# A helical minibinder on a PTS EIIA type-4 domain

The starting design was a 72-residue minibinder that laid two helices against a PTS EIIA type-4 domain-containing protein from Lactobacillales. All structures and effects described here were predicted, and none came from binding measurements.

Target sequence: MIGFIITGHGTYAPGMHGAMEMIAGTQEKVRVIPFLQGMTLEEFQDEMVSSINFLKQEVEEIVIFTDLLGGTPFKTAAEQALFQQNIEVVSGTNLSMLIEGTMLRLGVTSASAFVDQLLQTGKEGINKLEIINAADESLIDDFSEGI

Starting binder: MVDYEDAPKEMKKFKKNFKKLYKRADGFFKKYLLKFFKRTMKRALKVIFKQMKKEKKKKHGNKKNKKNKKKK

The two are predicted to dock like this:
Amino acid sequence: MIGFIITGHGTYAPGMHGAMEMIAGTQEKVRVIPFLQGMTLEEFQDEMVSSINFLKQEVEEIVIFTDLLGGTPFKTAAEQALFQQNIEVVSGTNLSMLIEGTMLRLGVTSASAFVDQLLQTGKEGINKLEIINAADESLIDDFSEGI
Amino acid sequence: MVDYEDAPKEMKKFKKNFKKLYKRADGFFKKYLLKFFKRTMKRALKVIFKQMKKEKKKKHGNKKNKKNKKKK
């Protein structure tokens, strides 16, 4: 099974973890590392290394979910992935990626293929409200029924 | 092995929690939640079945254990 590390600025990681568990249920093999105001880079790095070592006792593959591309959580995770095997790092993590990830990791053994799918899943979850058009029959049907 | 054997329990838990959220959602927008759920479940089942087939091939190749295996 693939282990999860959820990390990001401030309360991002605790909040995403809570929302993920509200919908997917309680999850094993998940670590949460907030990058808090006032943490040194060394303290944050130590938390990251500790979490990786803890999960590696139970899983062979880890995906590190981060917030901003190029932020400290992403950079610290990327450094670990460059020097250790079986670590994948993603940025721009949204709730759709985490929820689907909890289900896909039940059968997926490759973290690389897993991440490729989750990137697609994340993009599918990013939408704006659109004007009804002929290509979206479901939206037209609901509107036509006059709720 | 353990991963896919836990899958029915984990998927049932997801379905149960999703039903609670689906029930409370606005009826006009429920279709987006349902589309996400169906897609997630289809993708999950696909990878779980692929894993099951892979593990069955290993069992046929490994016949020295007391593991419960049947000739066809």
């Amino acid at each position: 099974m693939i282990g999860f590390i959820i990390t990001g600025h401030g309360t991002y990681a605790p909040g995403m973890h809570g929302a993920m568990e509200m919908i997917a249920g309680t999850q094993e093999k998940v670590r949460v590392i907030p990058f808090l105001q006032g943490m040194t880079l060394e303290e944050f790095q130590d938390e990251m290394v500790s979490s990786i070592n803890f999960l590696k006792q139970e899983v062979e593959e880890i995906v590190i979910f981060t917030d901003l591309l190029g932020g400290t959580p992403f950079k610290t995770a990327a450094e670990q992935a460059l020097f250790q095997q079986n670590i994948e790092v993603v940025s721009g993590t949204n709730l759709s990626m985490l929820i689907e990830g909890t289900m896909l990791r039940l059968g997926v053994t490759s973290a690389s293929a897993f991440v490729d799918q989750l990137l697609q899943t994340g993009k599918e979850g990013i939408n704006k409200l659109e004007i009804i058009n002929a290509a979206d029959e479901s939206l037209i049907d609901d509107f036509s029924e006059g709720i | 092995m353990v991963d896919y054997e836990d899958a029915p329990k984990e998927m049932k838990k997801f379905k149960k929690n999703f039903k609670k959220l689906y029930k409370r959602a606005d009826g006009f927008f429920k279709k987006y939640l349902l589309k996400f759920f169906k897609r997630t479940m289809k993708r999950a089942l696909k990878v779980i079945f692929k894993q099951m087939k892979k593990e069955k091939k290993k069992k046929h190749g490994n016949k020295k254990n007391k593991k419960n295996k049947k000739k066809k």

On binder helix 1, Phe14 rested against target Ile23, Ile99 and Met103, while Ala7 and Glu10 met target Leu106. On helix 2, Phe36, Thr40, Ala44, Val47 and Ile48 followed the target helix from Ser96 to Gly107, and Arg39 and Arg43 formed salt bridges at the acidic patch of target Glu100 and Glu124.

Each step was compared with the reference, the best design up to that point. Changed residues always belong to the binder, and the partners they touch to the target.

## The hydrophobic face and its flanks

Step 1 changed Phe37 to Tyr and Val47 to Ala. Phe37 had no stable partner, whereas Val47 touched target Leu104, Gly107 and Val108. The modelled interface improved, and this design became the reference. Tyr37 reached target Ile147, Ala47 kept only Gly107, and binder Phe14 gained target Ala24. A small residue may let the helix sit close over the glycine, although either change could have been responsible.

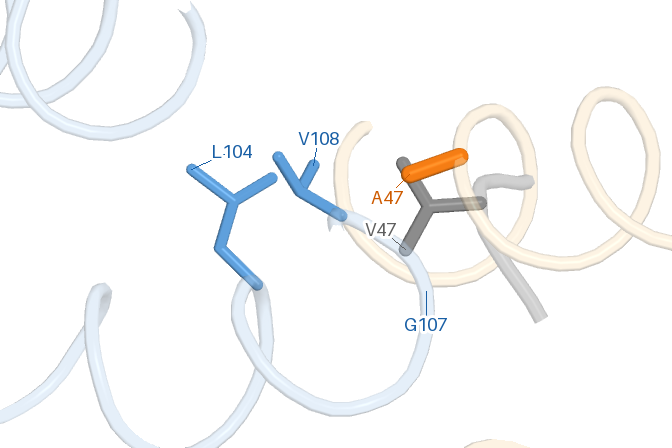
Val47 to Ala beside target Leu104, Gly107 and Val108, with the old side chain gray, the new one orange and target residues blue. Only one of the repeated predictions is pictured each time, with dashes for its possible hydrogen bonds; the discussion ignores those that don't recur across predictions.

Step 2 changed Tyr37 to Trp and Ala44 to Glu, at positions that touched target Ile147 and Met103, respectively. Predicted affinity fell sharply, and no reliable binding arrangement emerged. A carboxylate pressed against methionine would be costly to bury, which makes Glu44 the likelier cause, though it was not tested alone.

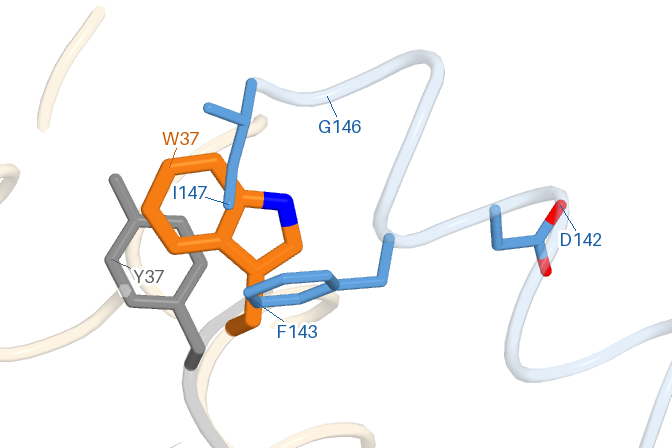
Tyr37 to Trp near target Asp142, Phe143 and Ile147.

Step 3 combined Glu10 to Leu, Phe14 to Leu, Thr40 to Val and Ala44 to Val. Glu10 lay on target Leu106, the other three shared Met103, and Thr40 also hydrogen-bonded to Glu100. The modelled interface deteriorated greatly. Leu10 added target Met103 and Val44 added Leu104, but Leu14 lost Ala24 and Ile99, and Val40 lost Met103 and the hydrogen bond. Binder Lys13 also gave up its bond to the target Thr26 backbone. Leucine may have filled the hydrophobic surface less fully than the phenyl ring, one possible cause among several.

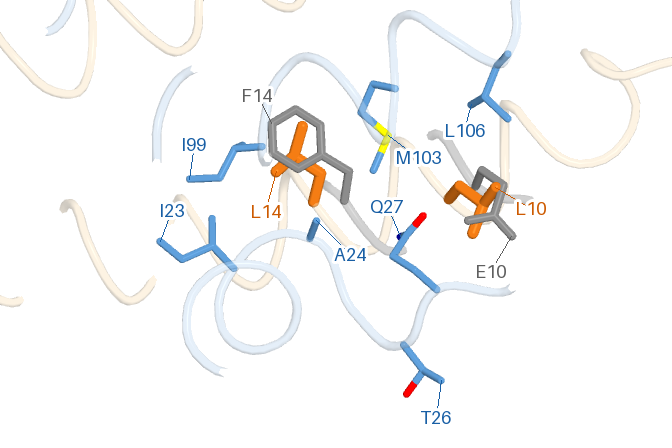
Phe14 to Leu and Glu10 to Leu among target Ile23, Ala24, Ile99, Met103 and Leu106.

In step 4, the changes were Lys15 to Ile and Phe28 to Met. Lys15 lay against target Ile147 and hydrogen-bonded to its backbone, and Phe28 touched Ile132. A large fall in predicted affinity followed. Neither replacement found a lasting partner, and binder Phe14 and Asn17 came away from target Ile23. Isoleucine lacks lysine's reach and donor group, so helix 1 may have lost a tether.

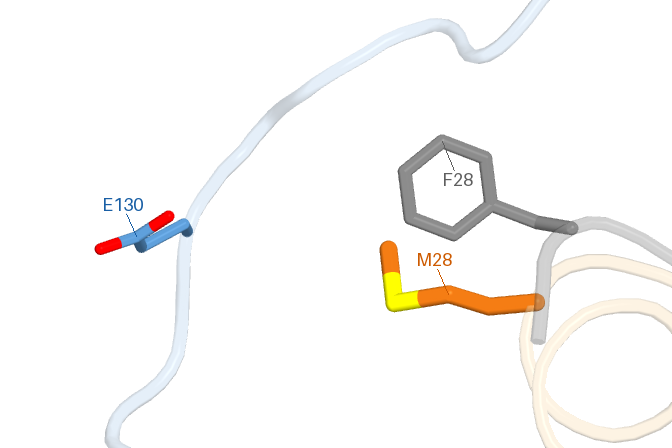
Phe28 to Met near target Glu130, with the old binder laid onto the new pose.

Step 5 changed Tyr22 to Gln and Ile48 to Ala. Tyr22 leaned on target Phe143, and Ile48 covered Leu106 and Gly107. The modelled interface deteriorated severely, leaving no dependable pose. Both changes removed nonpolar surface, at widely separated sites, and their effects could not be disentangled.

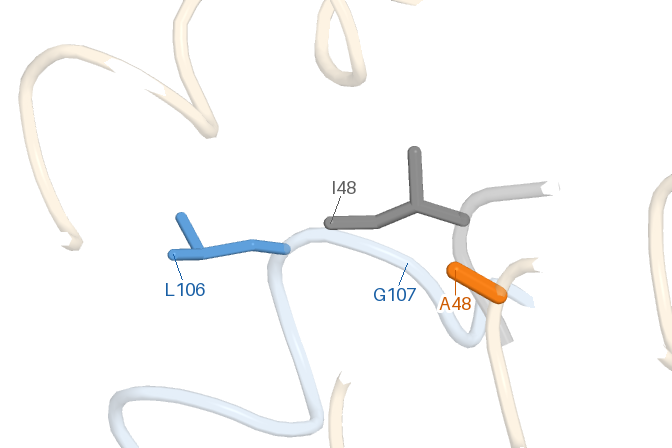
Ile48 to Ala opposite target Leu106 and Gly107.

## The interface edges and nearby packing

Step 6 changed Asp6 to Tyr and Lys19 to Tyr. Asp6 had no regular contact, while Lys19 touched target Phe143. Predicted affinity rose, and both tyrosines passed into the new reference. Tyr6 settled against target Met1 and Leu106, Tyr19 had no stable partner, and binder Glu10 gained a hydrogen bond to target Gln27. The ring at position 6 plausibly extended the nonpolar interface, though its contribution was not isolated.

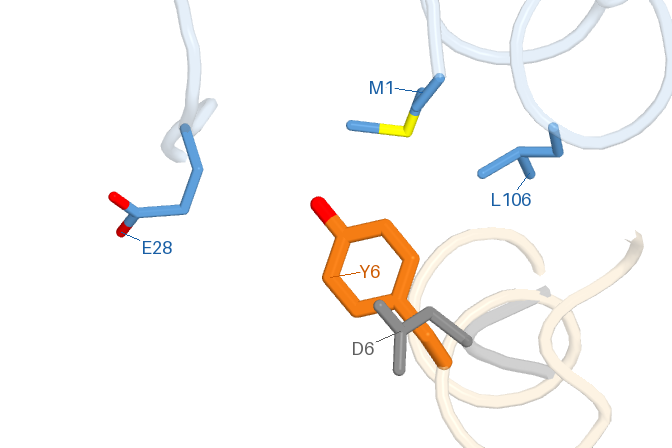
Asp6 to Tyr beside target Met1, Glu28 and Leu106.

Step 7 paired Phe18 to Met with Phe28 to Tyr. Phe18 rested on target Ile23, and Phe28 had no persistent contact in this reference. The modelled interface deteriorated. Met18 touched target Ile23 and Phe143, and Tyr28 reached Ile132, while binder Phe14 lost target Ala24. These mostly added contacts did not explain the decline.

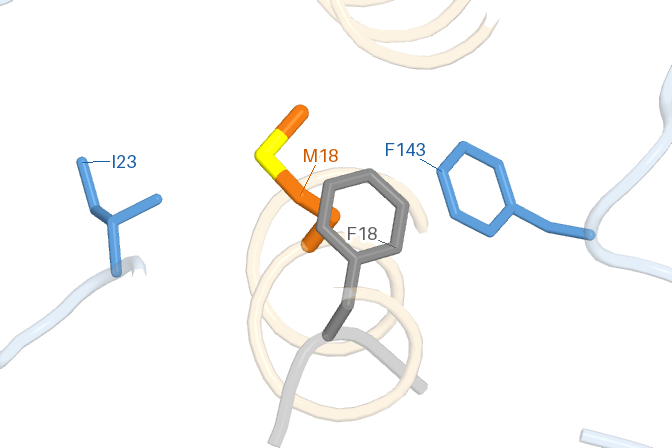
Phe18 to Met near target Ile23 and Phe143.

Step 8 changed Met11 to Leu and Thr40 to Ile. Met11 only grazed target Met103 and Leu106, whereas Thr40 touched Glu100 and Met103 and hydrogen-bonded to the former. Predicted affinity held level, and the reference stood. Leu11 met target Leu106 as binder Ala7 lost it. Ile40 kept both neighbours without the hydrogen bond, suggesting that nonpolar packing could substitute for it.

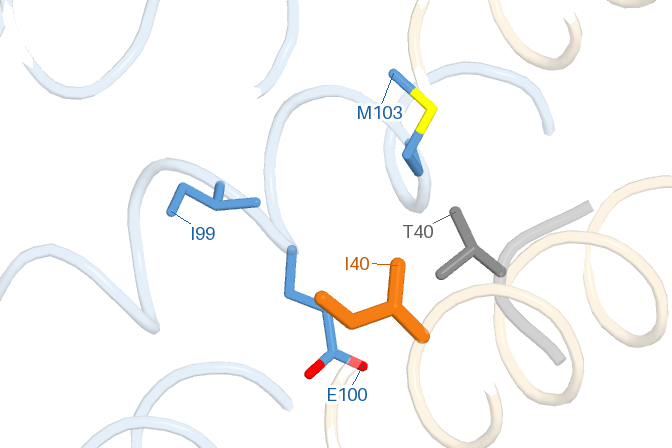
Thr40 to Ile beside target Ile99, Glu100 and Met103.

Step 9 made the changes Phe28 to Tyr and Lys66 to Val, at positions without regular partners. The modelled interface was essentially unchanged, so neither was kept. The new side chains also stayed clear of the target, which probably explains their lack of effect.

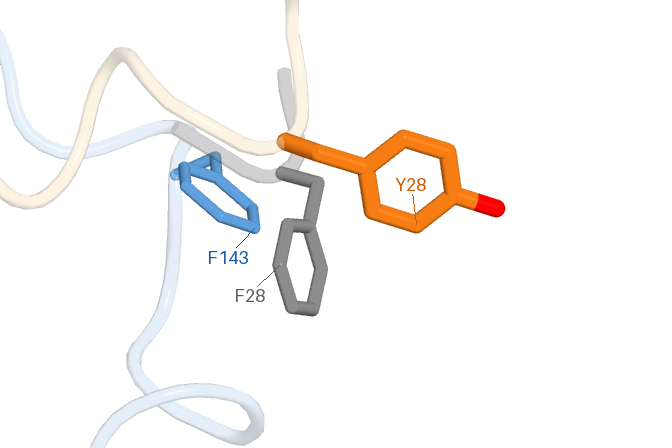
Phe28 to Tyr with target Phe143, the old binder laid onto the new pose.

Step 10 changed Tyr6 to His and Ile48 to Tyr. Both touched target Leu106, with Tyr6 also on Met1 and Ile48 on Gly107. Predicted affinity stayed about the same, and the reference remained. The binder shifted, however: His6 lost contact, Tyr48 kept Leu106, and the hydrogen bonds to target Thr26 and Gln27 disappeared. Binder Met11 moved onto target Met103 and Leu106, and Tyr19 onto target Phe143, perhaps in compensation.

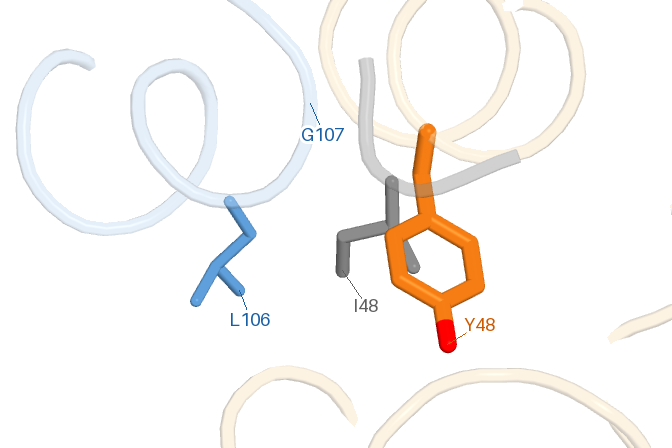
Ile48 to Tyr beside target Leu106 and Gly107, with the old binder laid onto the new pose.

## Around the acidic patch

Step 11 combined Phe28 to Ala, Phe29 to Ser, Arg43 to Leu and Gln51 to Glu. The phenylalanines had no stable partners, and Gln51 brushed target Gly107 and Thr109. Arg43 formed salt bridges to Glu100 and Glu124 and lay against Gln117. Predicted affinity fell. Leu43 retained only Gln117, the other changed positions behaved as before, and binder Arg39 picked up target Glu100. Losing a positive charge between the glutamates was a likely cost, though removing the rings could also have loosened the binder's fold.

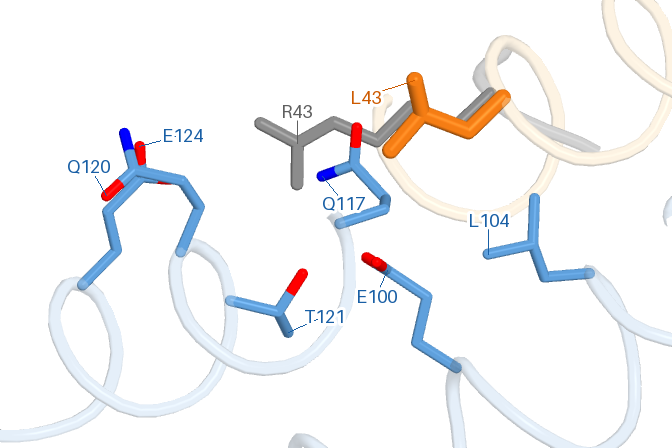
Arg43 to Leu among target Glu100, Gln117 and Glu124.

Step 12 brought together Asp26 to Glu, Phe28 to Tyr, Thr40 to Ile and Lys70 to Phe. Only Thr40 had regular contacts, with target Glu100 and Met103. The modelled interface improved, and all four changes entered the reference. Ile40 kept those neighbours without the hydrogen bond, Tyr28 touched target Ile132, and Glu26 and Phe70 had no lasting partners. Binder Phe18, Tyr19 and Tyr22 gathered on target Phe143, while Phe14 left target Ile23. That aromatic cluster may explain the gain, but no single change could be credited: Ile40 and Tyr28 had each appeared earlier without benefit.

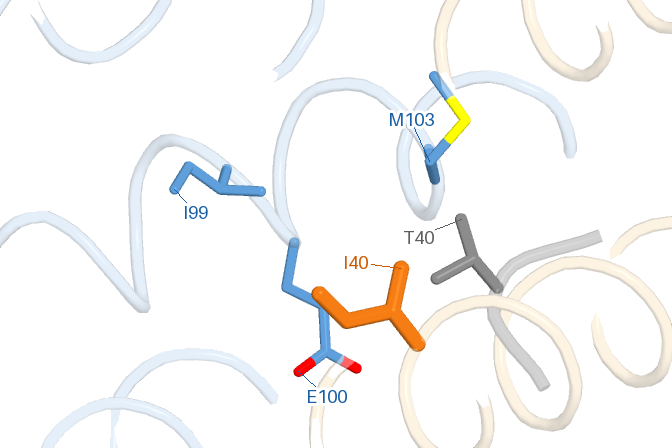
Thr40 to Ile against target Ile99, Glu100 and Met103.

Step 13 changed Ala7 to Gly, Phe18 to Leu, Phe29 to Gln and Arg43 to Lys. Ala7 touched target Leu106, Phe18 lay on Ile23 and Phe143, Phe29 skimmed Ile132, and Arg43 bridged the glutamates. Predicted affinity fell steeply, and the binder could not be placed with confidence. Glycine tends to destabilize helices, leucine removes an aromatic face, and lysine offers fewer hydrogen-bond donors than arginine. Any of these could have contributed.

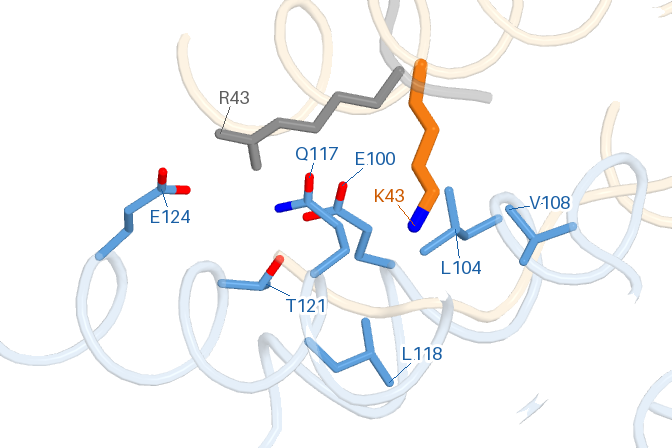
Arg43 to Lys near target Glu100, Gln117 and Glu124, with the variant laid onto the earlier pose.

## Helix 1 and the target loops

Step 14 changed Glu10 to Met and Ala47 to Ser, which faced target Leu106 and Gly107, respectively. The modelled interface neither improved nor deteriorated appreciably, and the reference stayed. Both replacements kept those partners. Binder Phe14 and Asn17 gained target Ile23, while Lys13 lost its bond to target Thr26. Methionine probably supplied the same aliphatic contact as the glutamate stem, and serine remained small enough for its site.

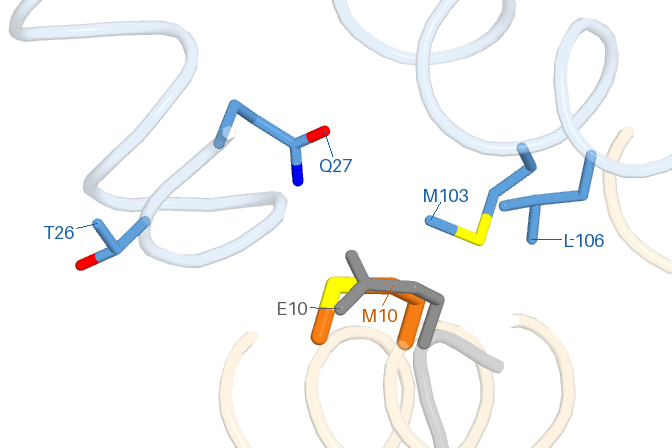
Glu10 to Met near target Thr26, Gln27, Met103 and Leu106.

In step 15, the changes were Glu10 to Trp and Lys13 to Asn. Glu10 touched target Leu106, while Lys13 lay over Gly25 and hydrogen-bonded to the Thr26 backbone. The modelled interface deteriorated drastically, with no credible pose remaining. Since step 14 had tolerated losing that bond, crowding by the indole or loss of lysine's packing seemed likelier explanations.

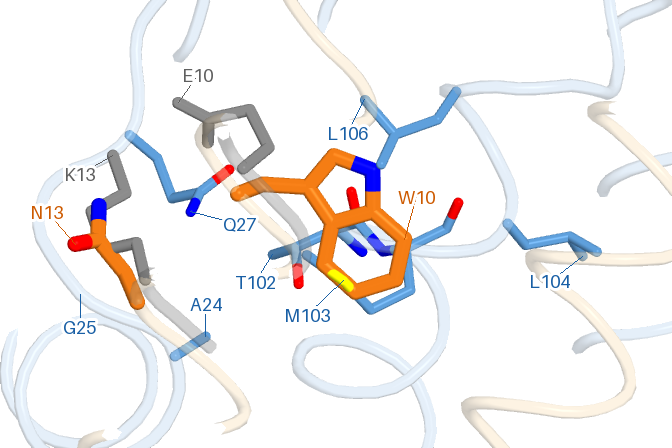
Lys13 to Asn and Glu10 to Trp near target Gly25, Gln27 and Leu106, with the variant laid onto the earlier pose.

Step 16 changed Phe18 to Met and Tyr19 to Lys. Both rings touched target Phe143, and Phe18 also met Ile23. Predicted affinity showed no real change, and the reference was retained. Both new side chains turned to target Ile147. Binder Lys38 lost its salt bridge to target Asp142, but Glu10 and Asn17 gained hydrogen bonds to target Gln27 and Ile23. The target's C-terminal stretch apparently allowed more than one packing arrangement.

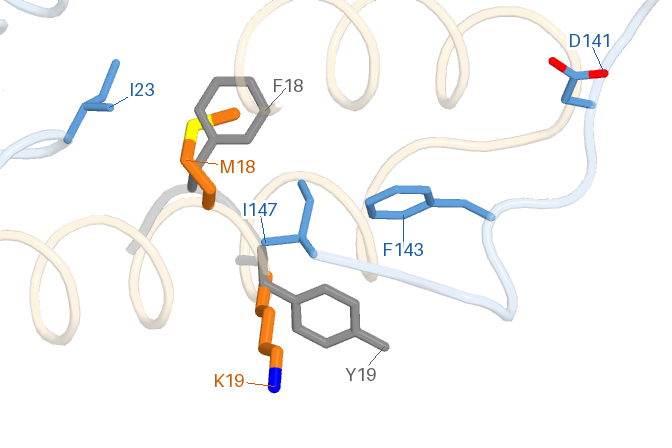
Phe18 to Met and Tyr19 to Lys near target Ile23, Phe143 and Ile147.

## Helix 2 between target Gly107 and Phe143

Step 17 changed Tyr37 to Phe and Ala47 to Met. Tyr37 touched target Phe143 and Ile147, and Ala47 sat over Gly107. Predicted affinity fell. Phe37 kept only Ile147, whereas Met47 spread across target Leu104, Gly107 and Val108, as valine had at the start. The extra bulk may have held the helices apart, although the missing tyrosine hydroxyl could also have mattered.

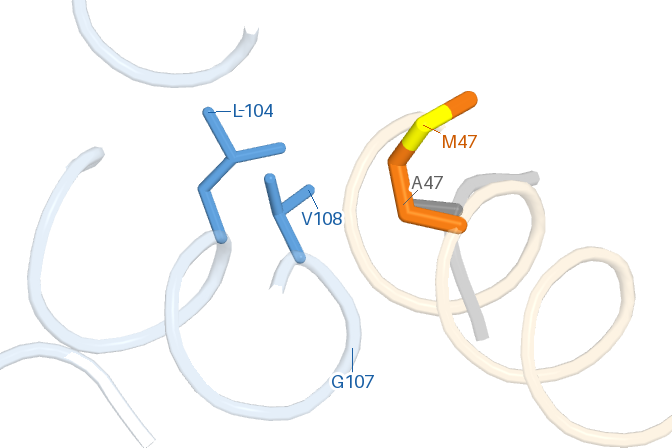
Ala47 to Met against target Leu104, Gly107 and Val108.

Step 18 tried Tyr37 to Trp with Ala47 to Met, starting from the same contacts. The modelled interface deteriorated, and the reference was kept. Trp37 preserved target Phe143 and Ile147, while Met47 touched Leu104 and Val108 but left Gly107. Methionine was common to both declines, supporting a preference for a small residue without proving it. That Trp37 could dock here also strengthened the suspicion of Glu44 in step 2.

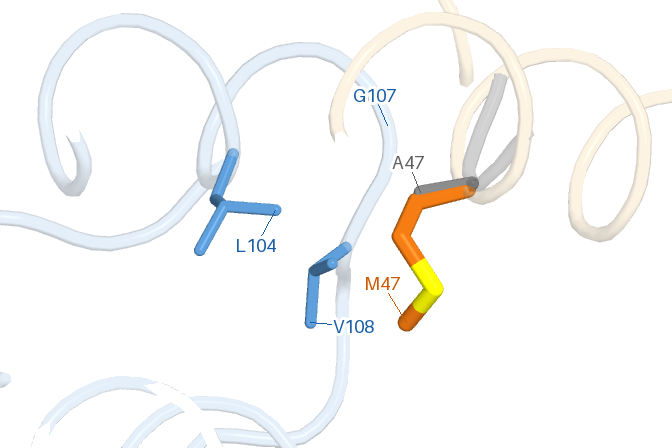
Ala47 to Met, in the Trp37 variant, beside target Leu104, Gly107 and Val108.

Step 19 changed Ala7 to Ser and Leu34 to Gln, which touched target Leu106 and Phe143, respectively. The fall in predicted affinity was large, and no trustworthy pose was found. Both changes put polar groups against hydrophobic partners, probably at a cost in desolvation, but their shares remained unresolved.

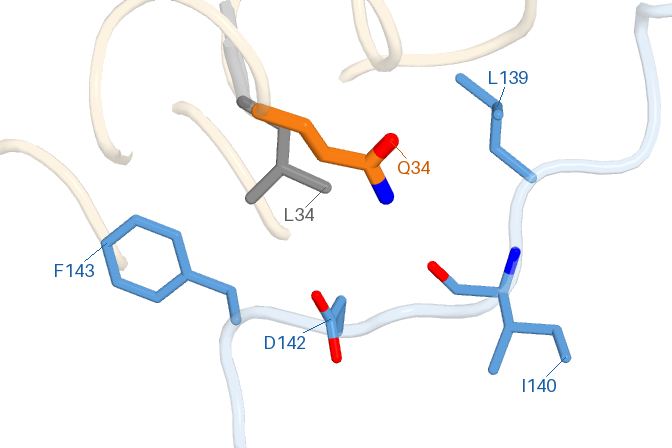
Leu34 to Gln near target Ile140, Asp142 and Phe143, with the variant laid onto the earlier pose.

## What the target favored

The best design came from step 12. It carried Tyr6, Tyr19, Glu26, Tyr28, Tyr37, Ile40, Ala47 and Phe70, and its confidently modelled interface was greatly improved over the start.

Final binder: MVDYEYAPKEMKKFKKNFYKLYKRAEGYFKKYLLKFYKRIMKRALKAIFKQMKKEKKKKHGNKKNKKNKFKK

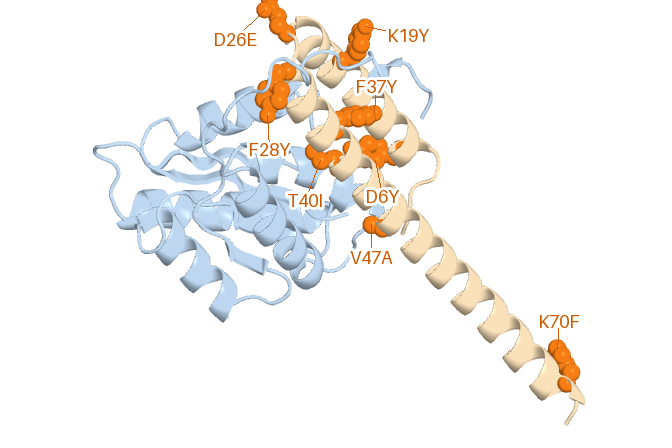
The whole final complex, with the target pale blue, the binder pale orange and side chains that differ from the start as orange spheres.

The predictions favored nonpolar cover for target Ile23, Ile99, Met103 and Leu106, supplied by binder Phe14, Phe18, Leu21, Phe36, Ile40 and Met41, with small Ala7 and Ala44 and a bulky residue at position 48. Opposite target Gly107, they favored alanine or serine at binder position 47. Target Phe143 and Ile147 suited the rings of binder Tyr22 and Tyr37, together with Leu34 and the long Lys15, while positions 6, 18 and 19 showed some latitude. Binder Arg39 and Arg43 matched target Glu100 and Glu124, and Lys13 reached the target loop at Gly25 and Thr26.

Because changes came in groups, the warnings remained inferences. The predictions argued against a charge at binder position 44, polar replacements at 7, 22 and 34, tryptophan at 10, methionine at 47, and shortening the side chains at 13, 14, 15, 43 and 48. They favored a close fit, with small residues where the helices met and larger ones where there was surface to cover.